# Sequence changes in a minibinder against CspA

The target is cold shock-like protein CspA from Pseudomonadota.

Target sequence: MSLLEGSGRMGHGAFRACSCSKDESDRGSRMATGTVKWFNDAKGYGFITPDEGGEDLFAHFSAIQMNGFKTLKEGQKVSFEVVQGPKGKQASNIQAAA

Starting binder sequence: SDEFIEKLEEHVDEIERRVQRYVENGEPERAYQVAYNNYLIWSDIYEMAEEELRLGSGKYGDTPELLEVLRRERDRIRELLERVKRRLKRLNQ

The two are predicted to dock like this:
Amino acid sequence: MSLLEGSGRMGHGAFRACSCSKDESDRGSRMATGTVKWFNDAKGYGFITPDEGGEDLFAHFSAIQMNGFKTLKEGQKVSFEVVQGPKGKQASNIQAAA
Amino acid sequence: SDEFIEKLEEHVDEIERRVQRYVENGEPERAYQVAYNNYLIWSDIYEMAEEELRLGSGKYGDTPELLEVLRRERDRIRELLERVKRRLKRLNQ
């Protein structure tokens, strides 16, 4: 996995903790909202169901942009960027929804 | 634990249902893409757990039981992908 975040494991390369919103200006708006389907703190990953529909998006803890403890809770409302990875679309720059 | 395993199994159940719906709605190429992408994701999840168990870290709560569940769920998605691939072949004949 040559991916954007998280060294050593699935968090590499494609999953980044500090993605900014530059992709929005370069490729149009990519910001989306959704609800955390499940997230396992011990494993550091889970999935988000986009409000717009479509497939659940993989979410790695390295993609979470929150102060303090980087975790998500089932049912939590989040905003995120949708990015195209080698395994399809995934969530990046994940934040609590305003 | 058992609650986490149930969520994994339910998630793969949902993947199977969604892929089947795409096939039934005449969208077998989309069914293929969904199955393929999920196979890659769930393979990575399995490999993460396998590596953690091999290293003996215990930090992530990986157990032989969880690893077997993850392998089984990945294999469910692999079989799903193969069924869709066979369907696409027939449609392209």

All structures and binding effects described here come from computation, not from measurement.

Mutant 1. The changes p.Phe4Ala and p.Asp44Tyr are together predicted to be advantageous. In binder helix 1, Phe4 lies against target Trp38, Asn40 and Lys43, whereas alanine only grazes Asn40. In helix 2, Tyr44 gives up a salt bridge to target Lys87 but stays against that lysine and reaches target Phe58. The new aromatic contact may outweigh the losses, though neither change is tested alone. This mutant becomes the parent sequence.

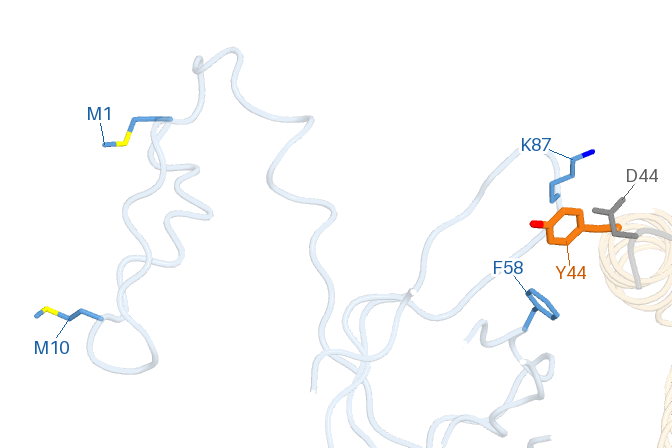
The p.Asp44Tyr site, with the old side chain in gray, the new one in orange, and target Met1, Met10, Phe58 and Lys87 in blue. Dashes in these pictures mark polar contacts in a single prediction; the discussion ignores those that don't recur across predictions.

Mutant 2. Combining p.Glu14Tyr with p.Asn37Trp is predicted to be severely damaging. In the parent sequence, Glu14 (helix 1) forms a salt bridge with target Lys37, and Asn37 (helix 2) hydrogen-bonds to the backbone of target Lys89. Bulky rings may disrupt these polar contacts, but the mutant cannot be placed reliably on the target.

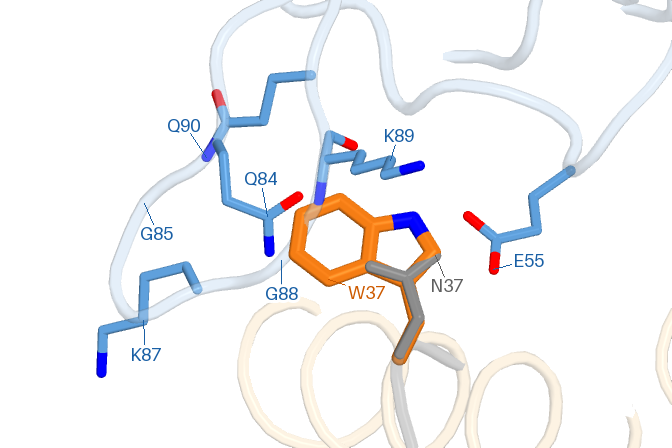
The p.Asn37Trp change, overlaid on the parent pose, near target Glu55, Gly88 and Lys89.

Mutant 3. With p.Leu40Tyr and p.Ile41His, both in helix 2, the binder underperforms greatly in silico. Parent Leu40 rests on target Lys87 and Gly88, while binder Ile41 covers target Phe47 and Phe58. No dependable complex emerges. Polar histidine may suit those rings poorly, or tyrosine may crowd the target loop.

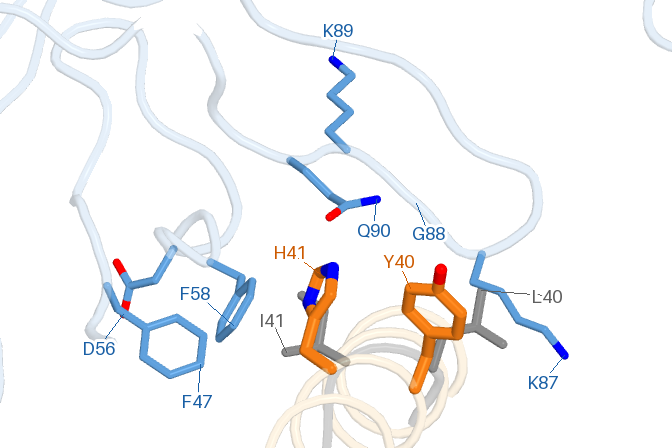
The p.Leu40Tyr and p.Ile41His sites with target Phe47, Phe58, Lys87 and Gly88.

Mutant 4. The pair p.Trp42Phe and p.Tyr44Leu is predicted to be highly damaging. Both shrink helix 2 side chains: Trp42 contacts target Phe47, and Tyr44 contacts target Phe58 and Lys87. Reduced coverage of the aromatic surface is a possible cause, although the mutant's binding mode is uncertain.

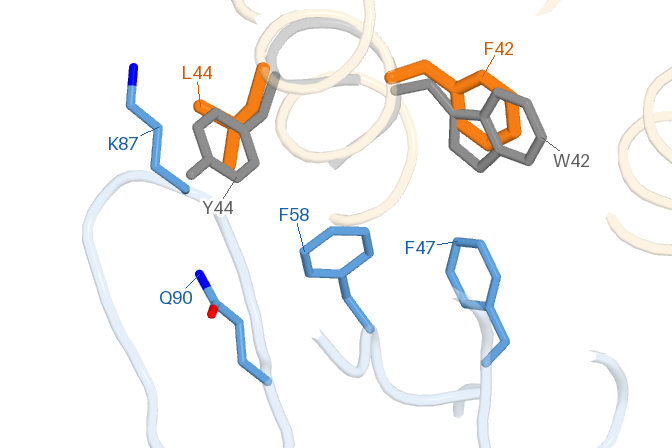
The p.Trp42Phe and p.Tyr44Leu changes, overlaid on the parent pose, with target Phe47, Phe58, Lys87 and Gln90.

Mutant 5. On its own, p.Lys7Glu underperforms by a wide margin in silico. This helix 1 position still touches target Trp38, but its salt bridge with target Glu74 disappears, as does the hydrogen bond from binder His11 to target Asp56. The charge reversal probably turns attraction to that glutamate into repulsion.

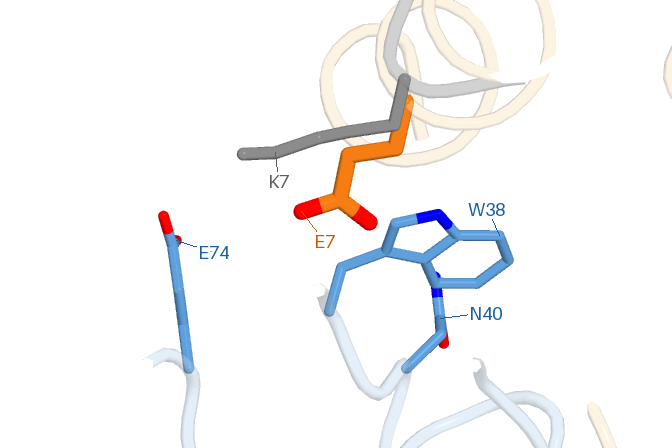
The p.Lys7Glu site beside target Trp38, Asn40 and Glu74.

Mutant 6. In helix 3, p.Leu66Asp is predicted to be advantageous. The leucine only brushes target Lys43 and the aspartate has no persistent partner, so local contacts do not explain the gain. Elsewhere, binder Ile15 and Tyr22 engage target Glu55, and binder Ile41 reaches target Gly88. Binder Lys7 loses its salt bridge, and binder His11 loses contact with target Lys37 and a hydrogen bond to target Trp38. The binder may therefore sit somewhat differently. The change joins the parent sequence.

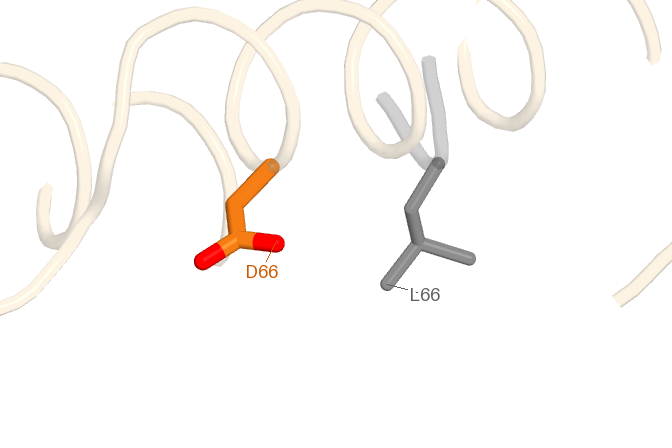
The p.Leu66Asp site, with the earlier binder overlaid on the new pose and no target residue near enough to draw.

Mutant 7. Introducing p.Arg18Lys and p.Ile45Tyr is predicted to be strongly damaging. Parent Arg18 (helix 1) forms a salt bridge with target Glu55, and Ile45 (helix 2) sits against target Tyr45 and Phe58. Lysine preserves the charge, so crowding by the binder's new tyrosine seems the likelier cause, but there is no trustworthy mutant complex to support this.

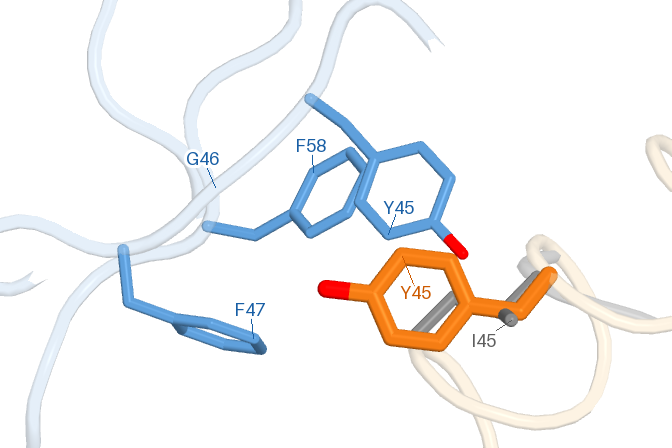
The binder's p.Ile45Tyr change, overlaid on the parent pose, with target Tyr45, Gly46, Phe47 and Phe58.

Mutant 8. The single change p.Ile41Phe drastically underperforms in silico. The isoleucine fits against target Phe47, Phe58 and Gly88, whereas phenylalanine leaves the binding mode unresolved. Both are hydrophobic, which suggests that size and shape matter here.

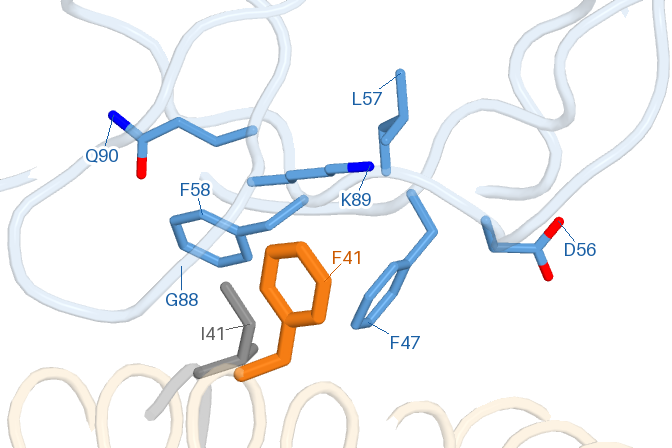
The p.Ile41Phe site among target Phe47, Asp56, Phe58 and Gly88.

Mutant 9. Together, p.Glu10Lys and p.Trp42Tyr are predicted to be tolerated, with no clear gain. Binder position 10, in helix 1, has no lasting target contact either way. Binder Trp42 now also lacks one, and tyrosine only skims target Phe47. New packing by binder Ala4, Leu8 and Leu40 may offset contacts lost by Ile15, Tyr22 and Ile41. The parent sequence stays.

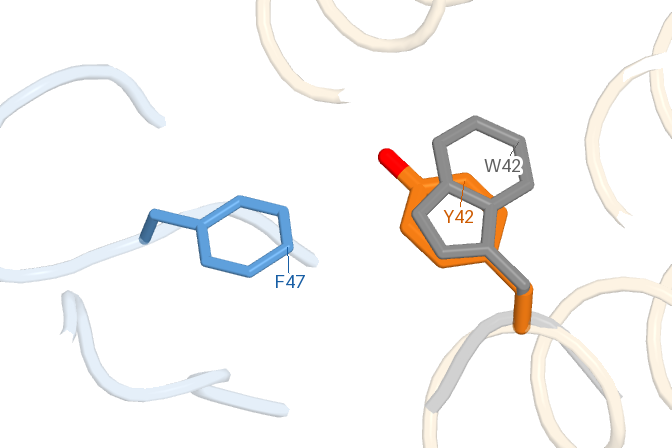
The p.Trp42Tyr site in the double mutant, with target Phe47.

Mutant 10. Alone, p.Trp42Tyr performs on a par with the parent sequence in silico. The same contacts come and go as in mutant 9, implying that the charge at binder position 10 matters little. The change is not adopted here.

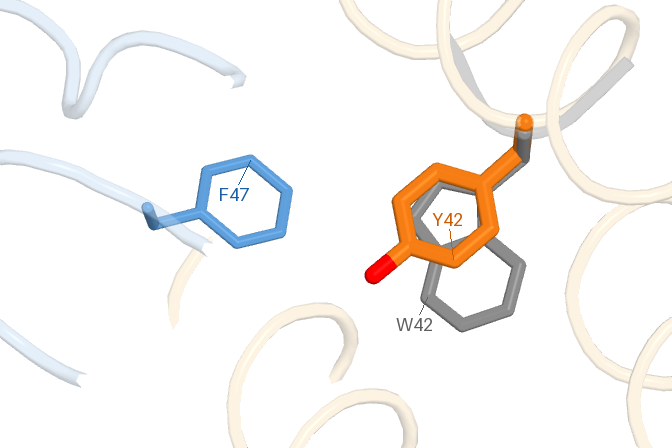
The single p.Trp42Tyr change beside target Phe47.

Mutant 11. Tested singly, p.Asn37Trp is predicted to be severely damaging. Tryptophan lies against target Glu55 and Lys89 but forfeits the hydrogen bond to the Lys89 backbone. Binder His11 gains contact with target Asp56, while binder Ile15 leaves target Glu55. Bulk apparently cannot replace a well-placed amide, which could also account for mutant 2.

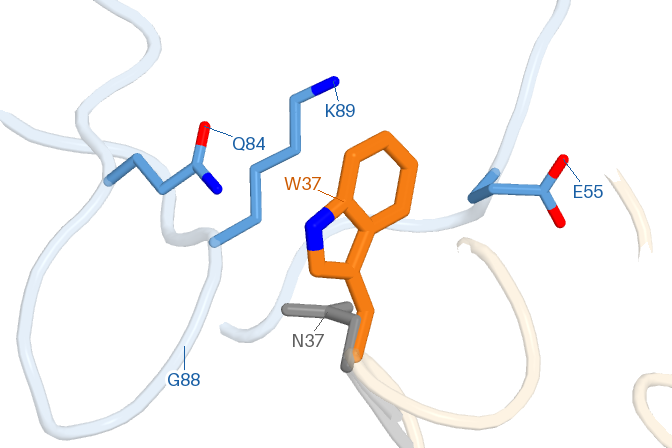
The p.Asn37Trp site with target Glu55, Gln84, Gly88 and Lys89.

Mutant 12. A binder carrying p.Leu8Phe and p.Tyr22Arg in helix 1 underperforms in silico. Phe8 keeps the contact with target Trp38 and adds target Tyr45, but Arg22 loses the hydrogen bond to target Glu55. Binder His11 and Ile45 gain contacts as Ile15 and Ile41 each lose one. The larger ring may shift the helix, though the two effects cannot be separated.

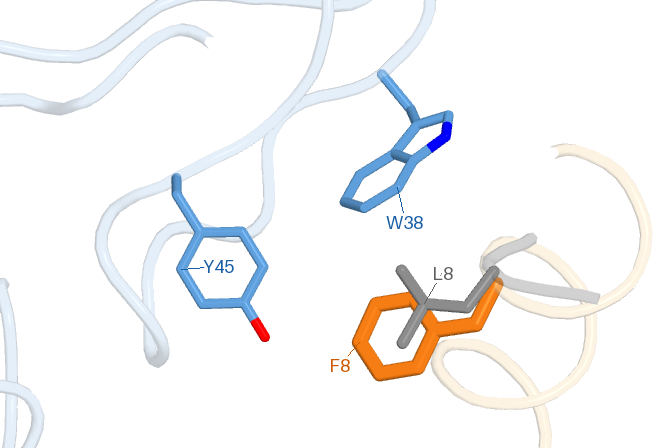
The p.Leu8Phe site, with the earlier binder overlaid on the new pose, near target Trp38 and Tyr45.

Mutant 13. The combination of p.Ala4Phe and p.Trp42Tyr outperforms the parent sequence in silico. Where alanine hardly reaches target Asn40, the restored ring contacts target Trp38, Asn40, Lys43 and Tyr45. Binder Tyr42 only grazes target Phe47, and binder Glu14 loses both its salt bridge to target Lys37 and its proximity to the like-charged target Asp56. Since p.Trp42Tyr alone is neutral, Phe4 probably supplies the gain, which also points to Tyr44 as the useful change in mutant 1. Both changes enter the parent sequence.

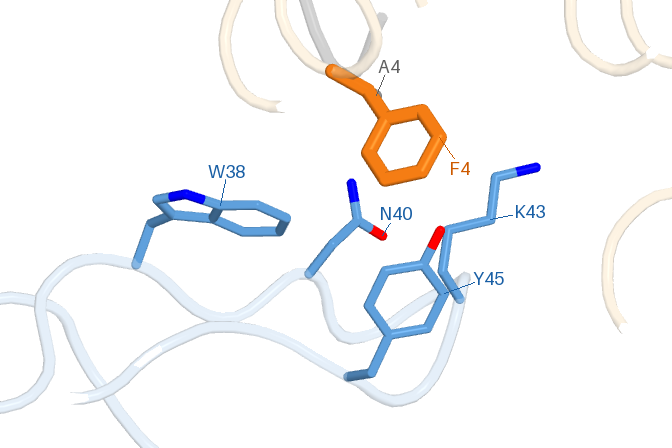
The p.Ala4Phe site with target Trp38, Asn40, Lys43 and Tyr45.

Mutant 14. The change p.Arg18Tyr is predicted to be tolerated. Tyrosine loses the salt bridge to target Glu55 but still rests on that residue and hydrogen-bonds to the backbone of target Gly54. These contacts, with added packing on Gly54 and the return of binder Glu14's salt bridge, may compensate. The parent sequence keeps arginine.

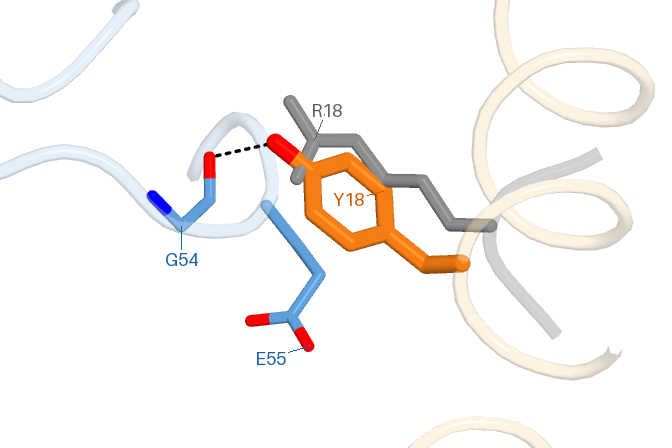
The p.Arg18Tyr site next to target Gly54 and Glu55.

Mutant 15. With p.Tyr22Asn, performance in silico is essentially unchanged. Target Glu55 loses its hydrogen bond from this position and its salt bridge with binder Arg18, so neither appears essential. Binder Met48 gains target Phe58, while binder Ile41 leaves target Gly88. The change is not kept.

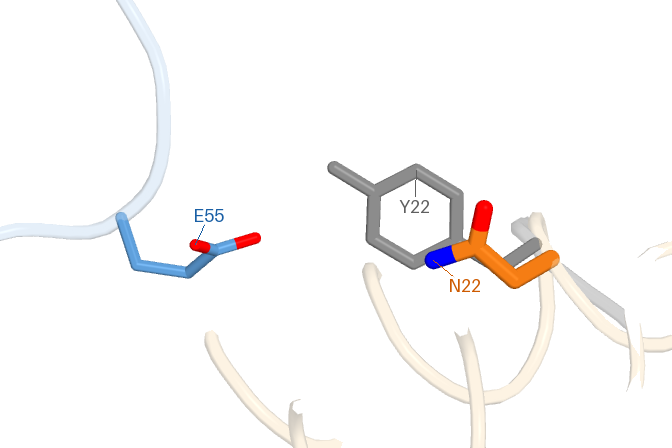
The p.Tyr22Asn site with target Glu55.

Mutant 16. Pairing p.Tyr22Lys with p.Glu52Pro is predicted to be tolerated, without benefit. Binder Lys22 makes only glancing contact with target Glu55, and Pro52 in helix 2 gives up packing and a salt bridge with target Lys43. Proline also tends to disrupt helices, and the contacts do not explain why there is no cost. Neither change is kept.

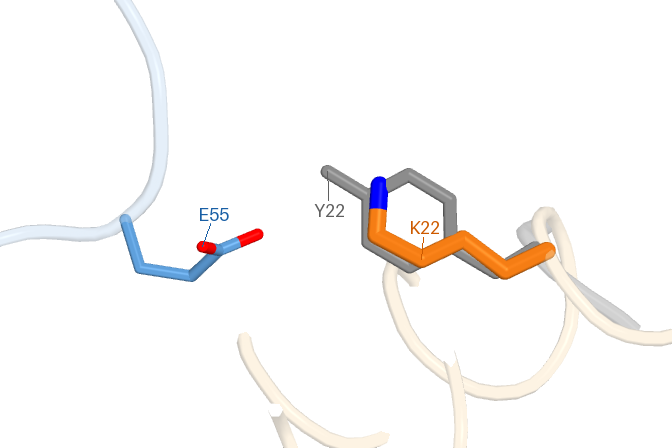
The p.Tyr22Lys site with target Glu55.

The best design overall is mutant 13, which far outperforms the starting binder in silico and has a confidently modelled interface. Its net changes are p.Trp42Tyr, p.Asp44Tyr and p.Leu66Asp.

Final binder sequence: SDEFIEKLEEHVDEIERRVQRYVENGEPERAYQVAYNNYLIYSYIYEMAEEELRLGSGKYGDTPEDLEVLRRERDRIRELLERVKRRLKRLNQ

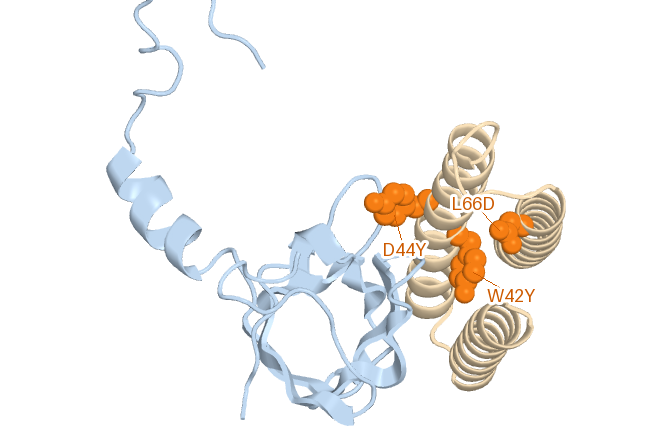
The final complex, with the target in pale blue, the binder in pale orange and side chains that differ from the start as orange spheres.

The predictions favor a binder that covers the aromatic strand residues of CspA: Trp38, Tyr45, Phe47 and Phe58. On the binder, this means rings at positions 4 and 44, alongside His11 and the aliphatic Leu8, Ile41 and Ile45. They also favor binder Asn37 for its hydrogen bond to the target backbone, lysine over glutamate at position 7, and aspartate over leucine at 66, apparently through an indirect effect. Binder positions 10, 18, 22, 42 and 52 each accept at least one substitution. The clearest changes to avoid are p.Lys7Glu, p.Asn37Trp and p.Ile41Phe; aromatic rings at binder positions 8, 14, 40 and 45 are also suspect, though tested only in double mutants.